The binder covers a patch on the GIY-YIG domain of UvrABC system protein C from Christiangramia forsetii, where two helices lie beside an exposed strand. The patch offers backbone groups for hydrogen bonding, hydrophobic side chains and several lysines.

Target: NSPGVYQYFDKNGKILYVGKAKNLKKRVTSYFNKNHDSHRIGVMVKKICEIKHIVVASETDALLLENNLIKKHQPRFNV

Starting antibody Fv: VH: QVQLVQSGAEVKKPGASVKVSCKASGYTFAGRFMHWVRQAPGQGLEWMGYILPSLDIIKYNEKFKGKATMTSDTSASTAYMELSSLRSDDTAVYYCARQRSIISPFAYWGQGTTVTVSS VL: DIVMTQSPSTLSASVGDRVTITCKASQSIGDDLAWYQQKPGKAPKLLISDASTLESGVPSRFSGSGSGTEFTLTISSLQPDDFATYFCQQYYSDHLTFGQGTKLEIK

All structures and binding outcomes here come from computation, not experiment. HC and LC mark the antibody's heavy and light chains, each numbered sequentially, and residues without a prefix belong to the target. Each mutant is built on and compared with the reference, the best design so far.

The first mutant combines HC Arg32Gln, HC Leu55Tyr and HC Arg100Val, and predicted binding is far weaker. In the reference, HC Arg32 hydrogen-bonds to the Cys49 backbone and lies against Glu50, HC Leu55 rests on Val28 and His53, and HC Arg100 grazes Cys49. The mutant cannot be placed reliably on the target, so its contacts offer no explanation.

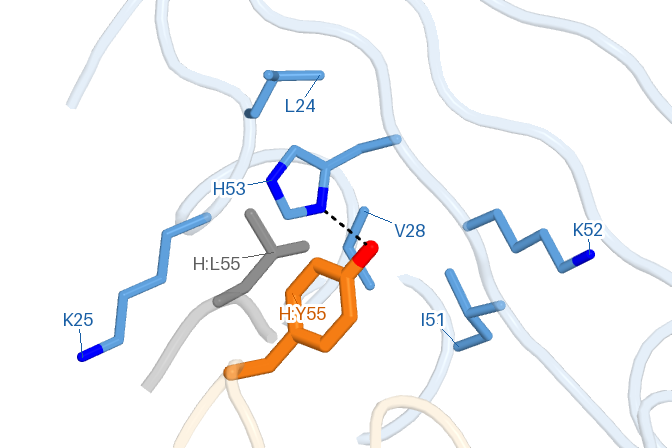
HC Leu55Tyr is shown near Val28 and His53, with the old side chain gray, the new one orange and target residues blue. Here and below, any dashes link polar atoms that lie close in one sampled model; only those that persist from model to model count as bonds in the text.

Pairing HC Leu55Thr with HC Ile57Glu is predicted to weaken binding greatly. Both original CDR-H2 side chains touch Val28. The threonine keeps His53 but loses Val28, while the glutamate stays against Val28 and Thr29, and the HC Asp56 backbone bond to Lys25 disappears. Polar groups probably make a poor cover for this hydrophobic part of the helix.

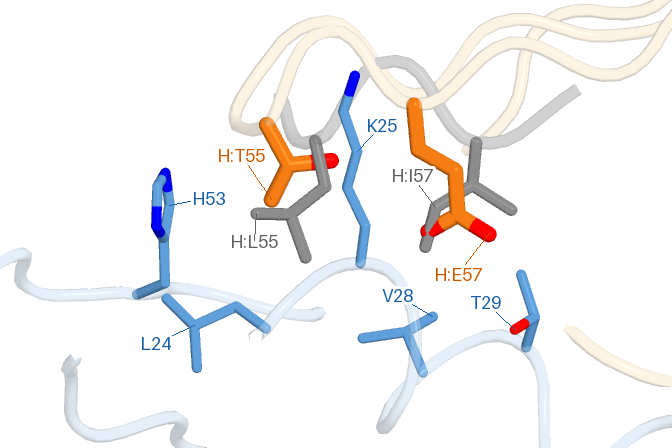
HC Ile57Glu and HC Leu55Thr are shown with Val28, Thr29 and His53.

With HC Gly31Met, HC Leu55Gln and LC Asp94Phe, predicted affinity decreases sharply. In the reference, HC Gly31 in CDR-H1 bonds backbone to backbone with Ile51, HC Leu55 covers Val28, and LC Asp94 brushes Phe32 and Asn33. No dependable model of the complex emerges, and the loss cannot be assigned to one swap.

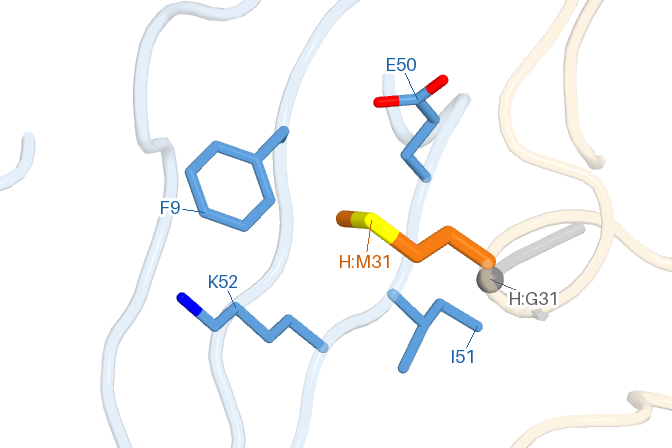
HC Gly31Met is shown beside Glu50, Ile51 and Lys52.

The combination of HC Phe33Val, HC Asp56Gln and HC Ile57Thr is predicted to be strongly deleterious. HC Val33 still meets Phe32 and HC Gln56 keeps the backbone bond to Lys25, but HC Thr57 holds only Thr29 and lets go of Val28. The smaller side chains may leave the hydrophobic surface less well covered, despite new packing by HC Tyr50 and HC Leu52.

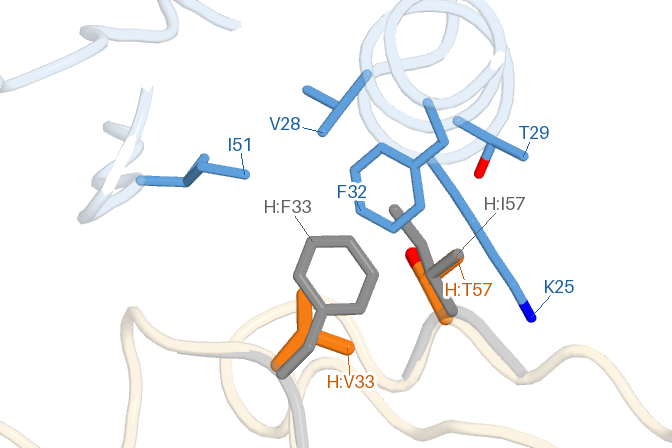
HC Ile57Thr and HC Phe33Val appear with Val28, Thr29 and Phe32.

Predicted binding is weaker for HC Gly31Asn, HC Leu55Trp and HC Ser101Phe together. The asparagine adds packing against Glu50 and Ile51. The tryptophan extends beyond the leucine's contacts to Tyr6, Leu24, Ile51 and Lys52, and the phenylalanine reaches past Cys49 to Lys11 and Lys47. These broader contacts do not explain the loss, although fitting in large rings may carry a cost.

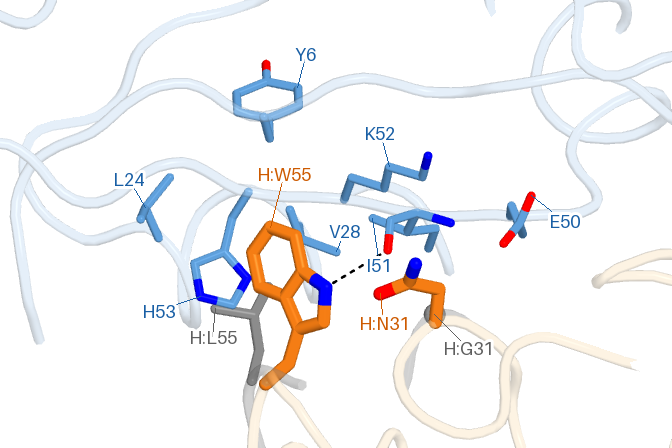
HC Leu55Trp and HC Gly31Asn are drawn with Tyr6, Val28, Glu50, Ile51 and His53.

A mutant carrying HC Arg32Gly, HC Ile57Met, HC Ser101Val and HC Ile103Glu has far weaker predicted binding. It replaces side chains across the interface, including those on Cys49 and Val28, and HC Ile103, which sits against Val45 and Lys46. Its position on the target is too uncertain to interpret the new residues.

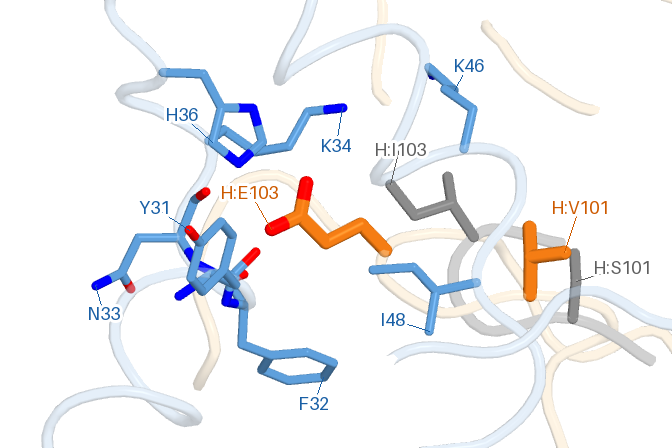
HC Ile103Glu and HC Ser101Val are shown with Phe32, Lys34, Lys46 and Ile48.

HC Leu52Val with HC Arg100Phe is predicted to weaken binding. The shorter valine loses a faint contact with Val28, while the phenylalanine settles on Cys49, which the arginine only skimmed. HC Arg32 gives up Cys49 for a salt bridge with Glu50, and the backbone bond to Lys25 is lost. The missing hydrogen bonds may outweigh the gains.

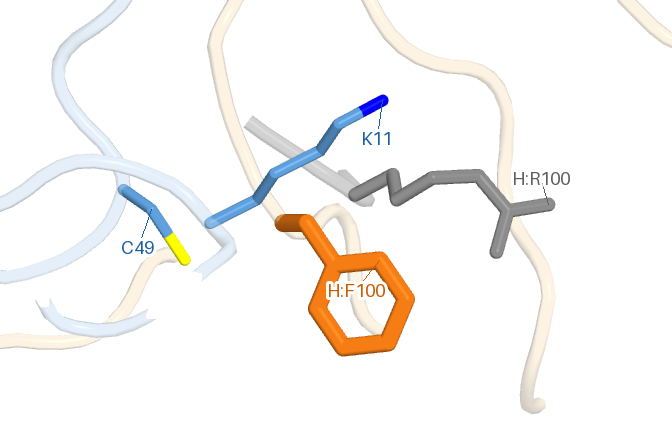
HC Arg100Phe appears with Lys11 and Cys49.

With HC Gly31Asn, HC Ser101Thr, HC Ile103Gln and LC Leu96Pro, predicted affinity increases, and this mutant becomes the reference. HC Asn31 keeps the Ile51 backbone bond and adds packing against Glu50 and Ile51. In CDR-H3, HC Thr101 trades the serine's Cys49 contact for Lys46 and Lys47, hydrogen-bonding to the Lys46 backbone. HC Gln103 keeps Lys46 but leaves Val45, and LC position 96 makes no lasting contact before or after. Nearby, HC Ile102 gains Val45 and LC Asp94 gains Phe32. A closer fit around the helix end is plausible, though no swap is isolated.

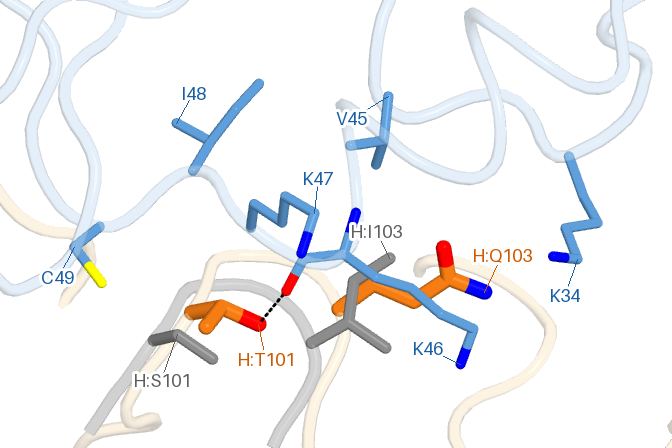
HC Ser101Thr and HC Ile103Gln are shown with Val45, Lys46, Lys47 and Cys49.

Adding HC Arg32Ile, HC Asp56Thr, HC Thr101Trp and LC Asp50Gln is predicted to be deleterious. The isoleucine still touches Cys49 and Glu50 but cannot make the arginine's hydrogen bond. The tryptophan reaches Lys11 and Cys49 while losing the bond to Lys46. HC Thr56 preserves the Lys25 bond, but the faint LC Asp50 contact with Lys46 disappears, as does that lysine's salt bridge with LC Asp32. Poorer polar anchoring is a likely cause.

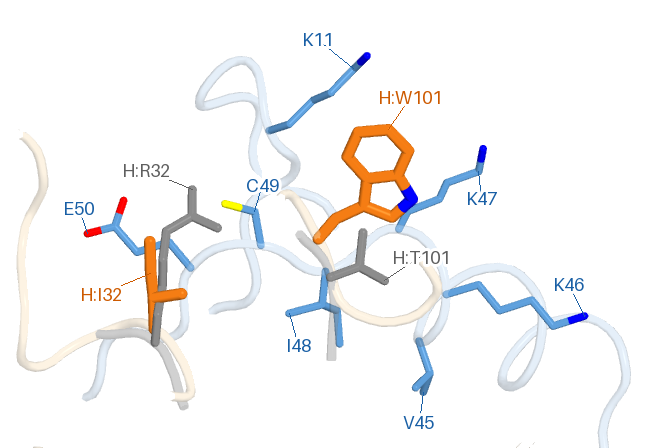
HC Thr101Trp and HC Arg32Ile are drawn with Lys11, Lys46, Cys49 and Glu50.

HC Thr28Tyr, HC Thr101Tyr and HC Gln103Tyr together make predicted binding much weaker. HC position 28 remains at the fringe of Glu50. HC Tyr101 lies on Cys49 without the Lys46 bond, and although HC Tyr103 picks up Val45, HC Ile102 loses it. Rings on both sides of HC Ile102 may disturb how the loop sits.

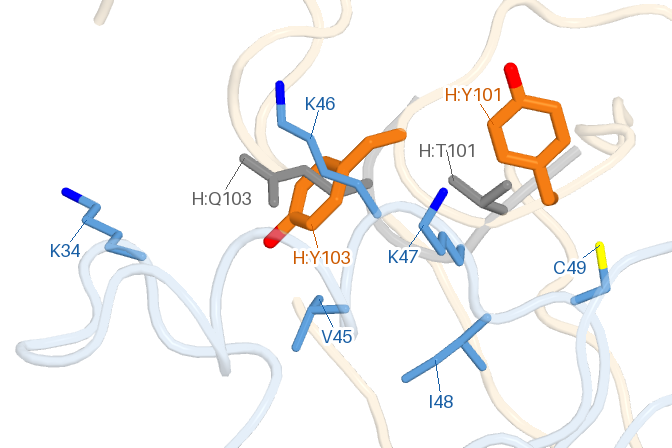
HC Thr101Tyr and HC Gln103Tyr appear with Val45, Lys46 and Cys49.

Predicted affinity decreases with HC Asp56Asn and LC Gly30Asp. The asparagine retains the backbone bond to Lys25, and LC position 30 has no stable target contact in either form. HC Thr101 exchanges packing on Lys46 for Cys49, and HC Tyr50 gains a hydrogen bond to Asn33. These small shifts do not clearly account for the result.

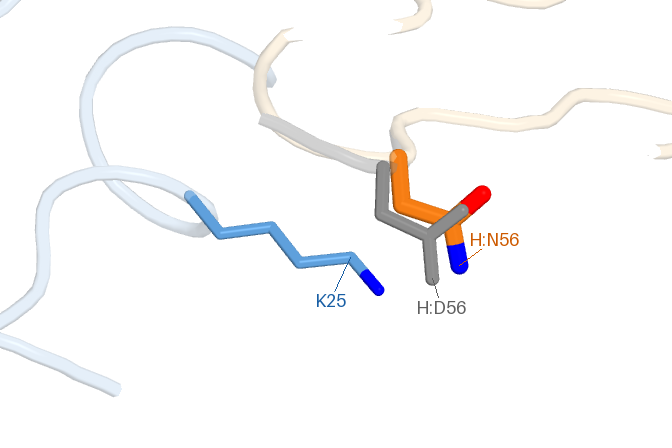
HC Asp56Asn is shown beside Lys25.

The swaps HC Asn31Ser, HC Thr101Ser and LC Tyr92Asp are predicted to weaken binding. HC Ser31 hydrogen-bonds to Glu50 and keeps the Ile51 backbone bond, but loses packing on Ile51. HC Ser101 returns to Cys49, leaving Lys46 and Lys47, while LC position 92 trades a glancing contact with Lys34 for one with Lys46. Since serine also has a hydroxyl, threonine's methyl group may help position it toward Lys46.

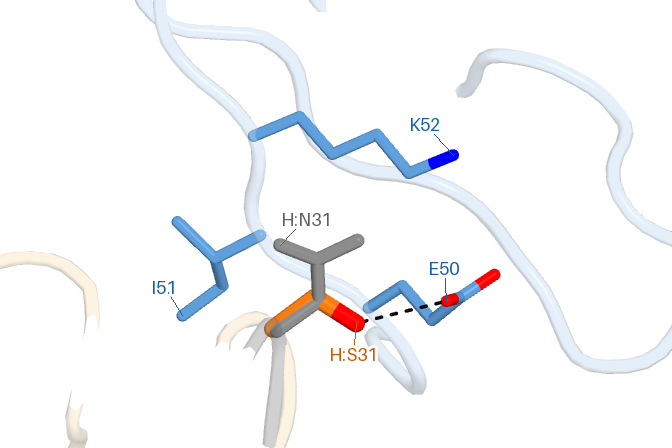
HC Asn31Ser is drawn with Glu50, Ile51 and Lys52.

HC Thr101Met with HC Ile102Val is predicted to be slightly beneficial, and both swaps enter the reference. The methionine rests on Cys49 and gives up the Lys46 bond. The valine loses Val45 but retains Phe32, Ile48 and the backbone pairing with Ile48. Gains elsewhere may compensate, as HC Asn31 bonds to Glu50 and HC Ile57 contacts Thr29.

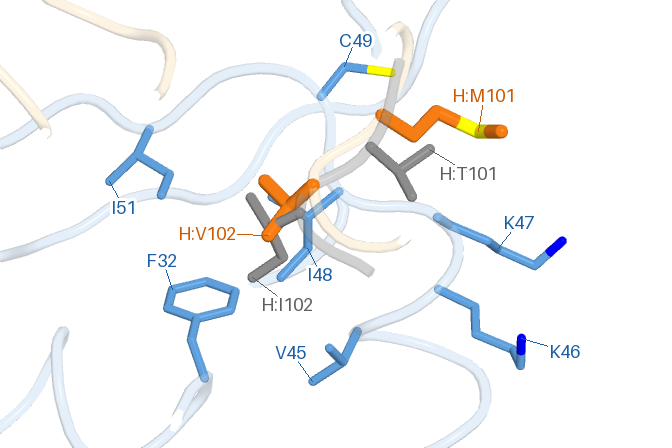
HC Ile102Val and HC Thr101Met are shown with Phe32, Val45, Ile48 and Cys49.

For HC Met101Tyr, HC Gln103Asp, LC Asp32Gln and LC Tyr92Leu, predicted binding is far weaker. The tyrosine adds Lys46 to the Cys49 contact, but HC Asp103 leaves Lys46 for a salt bridge with Lys34. LC Gln32 reduces the Lys46 salt bridge to a hydrogen bond. LC position 92 moves from Asn35 to Lys34, which its CDR-L3 neighbours also engage. This suggests that gaining Lys34 does not repay a looser hold on Lys46.

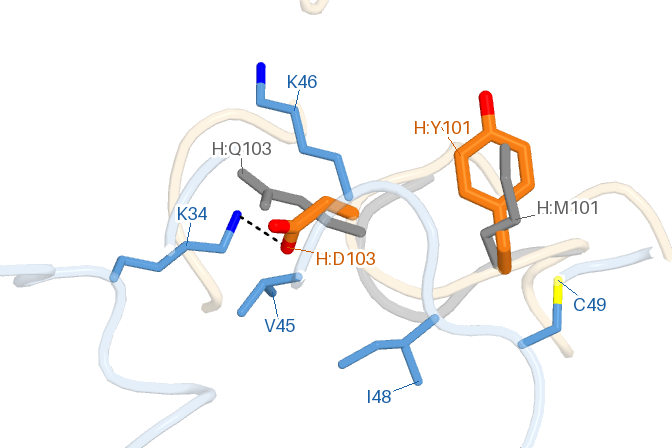
HC Met101Tyr and HC Gln103Asp appear with Lys34, Lys46 and Cys49.

Combining HC Asp56Asn, HC Gln99Met and HC Met101Thr is predicted to strengthen binding slightly, and all three are kept. HC Thr101 leaves Cys49 and recovers Lys47 and the Lys46 backbone bond, while HC Val102 gains Val45 and HC Asn31 loses its bond to Glu50. HC Asn56 maintains the Lys25 bond, and HC position 99 has no persistent target contact either way. The renewed fit at the helix end may be responsible, but the swaps cannot be separated.

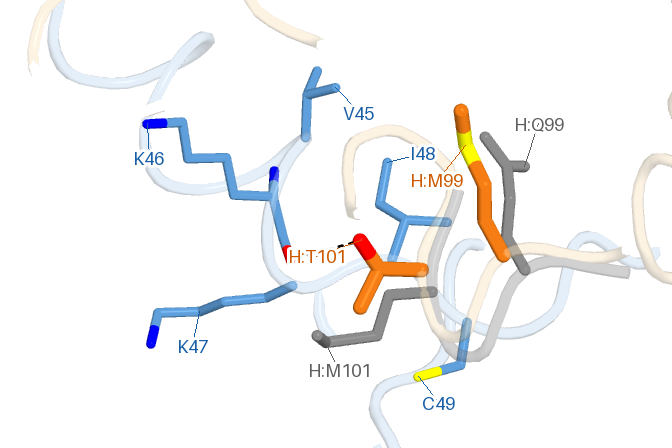
HC Met101Thr and HC Gln99Met are drawn with Val45, Lys46, Lys47 and Cys49.

This mutant is the best overall, with a confidently modelled interface and far stronger predicted binding than the start. It carries HC Gly31Asn, HC Asp56Asn, HC Gln99Met, HC Ser101Thr, HC Ile102Val, HC Ile103Gln and LC Leu96Pro.

Final design: VH: QVQLVQSGAEVKKPGASVKVSCKASGYTFANRFMHWVRQAPGQGLEWMGYILPSLNIIKYNEKFKGKATMTSDTSASTAYMELSSLRSDDTAVYYCARMRTVQSPFAYWGQGTTVTVSS VL: DIVMTQSPSTLSASVGDRVTITCKASQSIGDDLAWYQQKPGKAPKLLISDASTLESGVPSRFSGSGSGTEFTLTISSLQPDDFATYFCQQYYSDHPTFGQGTKLEIK

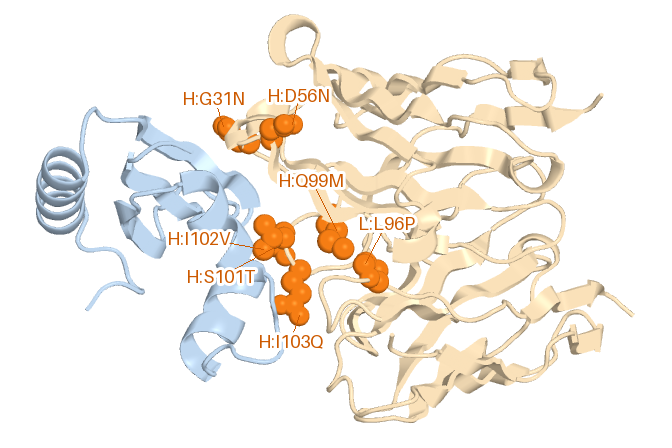
The final complex shows the target in pale blue, the binder in pale orange and the side chains that differ from the start as orange spheres.

The predictions favor a binder that pairs its backbone with Ile51 and Ile48, here through asparagine at HC position 31 and valine or isoleucine at HC position 102. They favor hydrophobic cover for Val28, Phe32 and Ile51 from HC Phe33, HC Leu52, HC Leu55 and HC Ile57, with HC Arg32 lying along Cys49 and Glu50. Around Lys46, the preferred set is HC Thr101, a neutral HC Gln103 and the charge of LC Asp32, although HC Met101 is also accommodated alongside HC Val102.

The predictions disfavor aromatic rings at HC position 101, acids at HC position 103, and every tested replacement of HC Arg32, HC Leu55 or HC Ile57. Those swaps always come with others, so these are trends rather than individual effects. On this surface, moderately sized side chains that preserve the backbone bonds and the Lys46 salt bridge are expected to serve better than bulky ones that simply touch more of the target.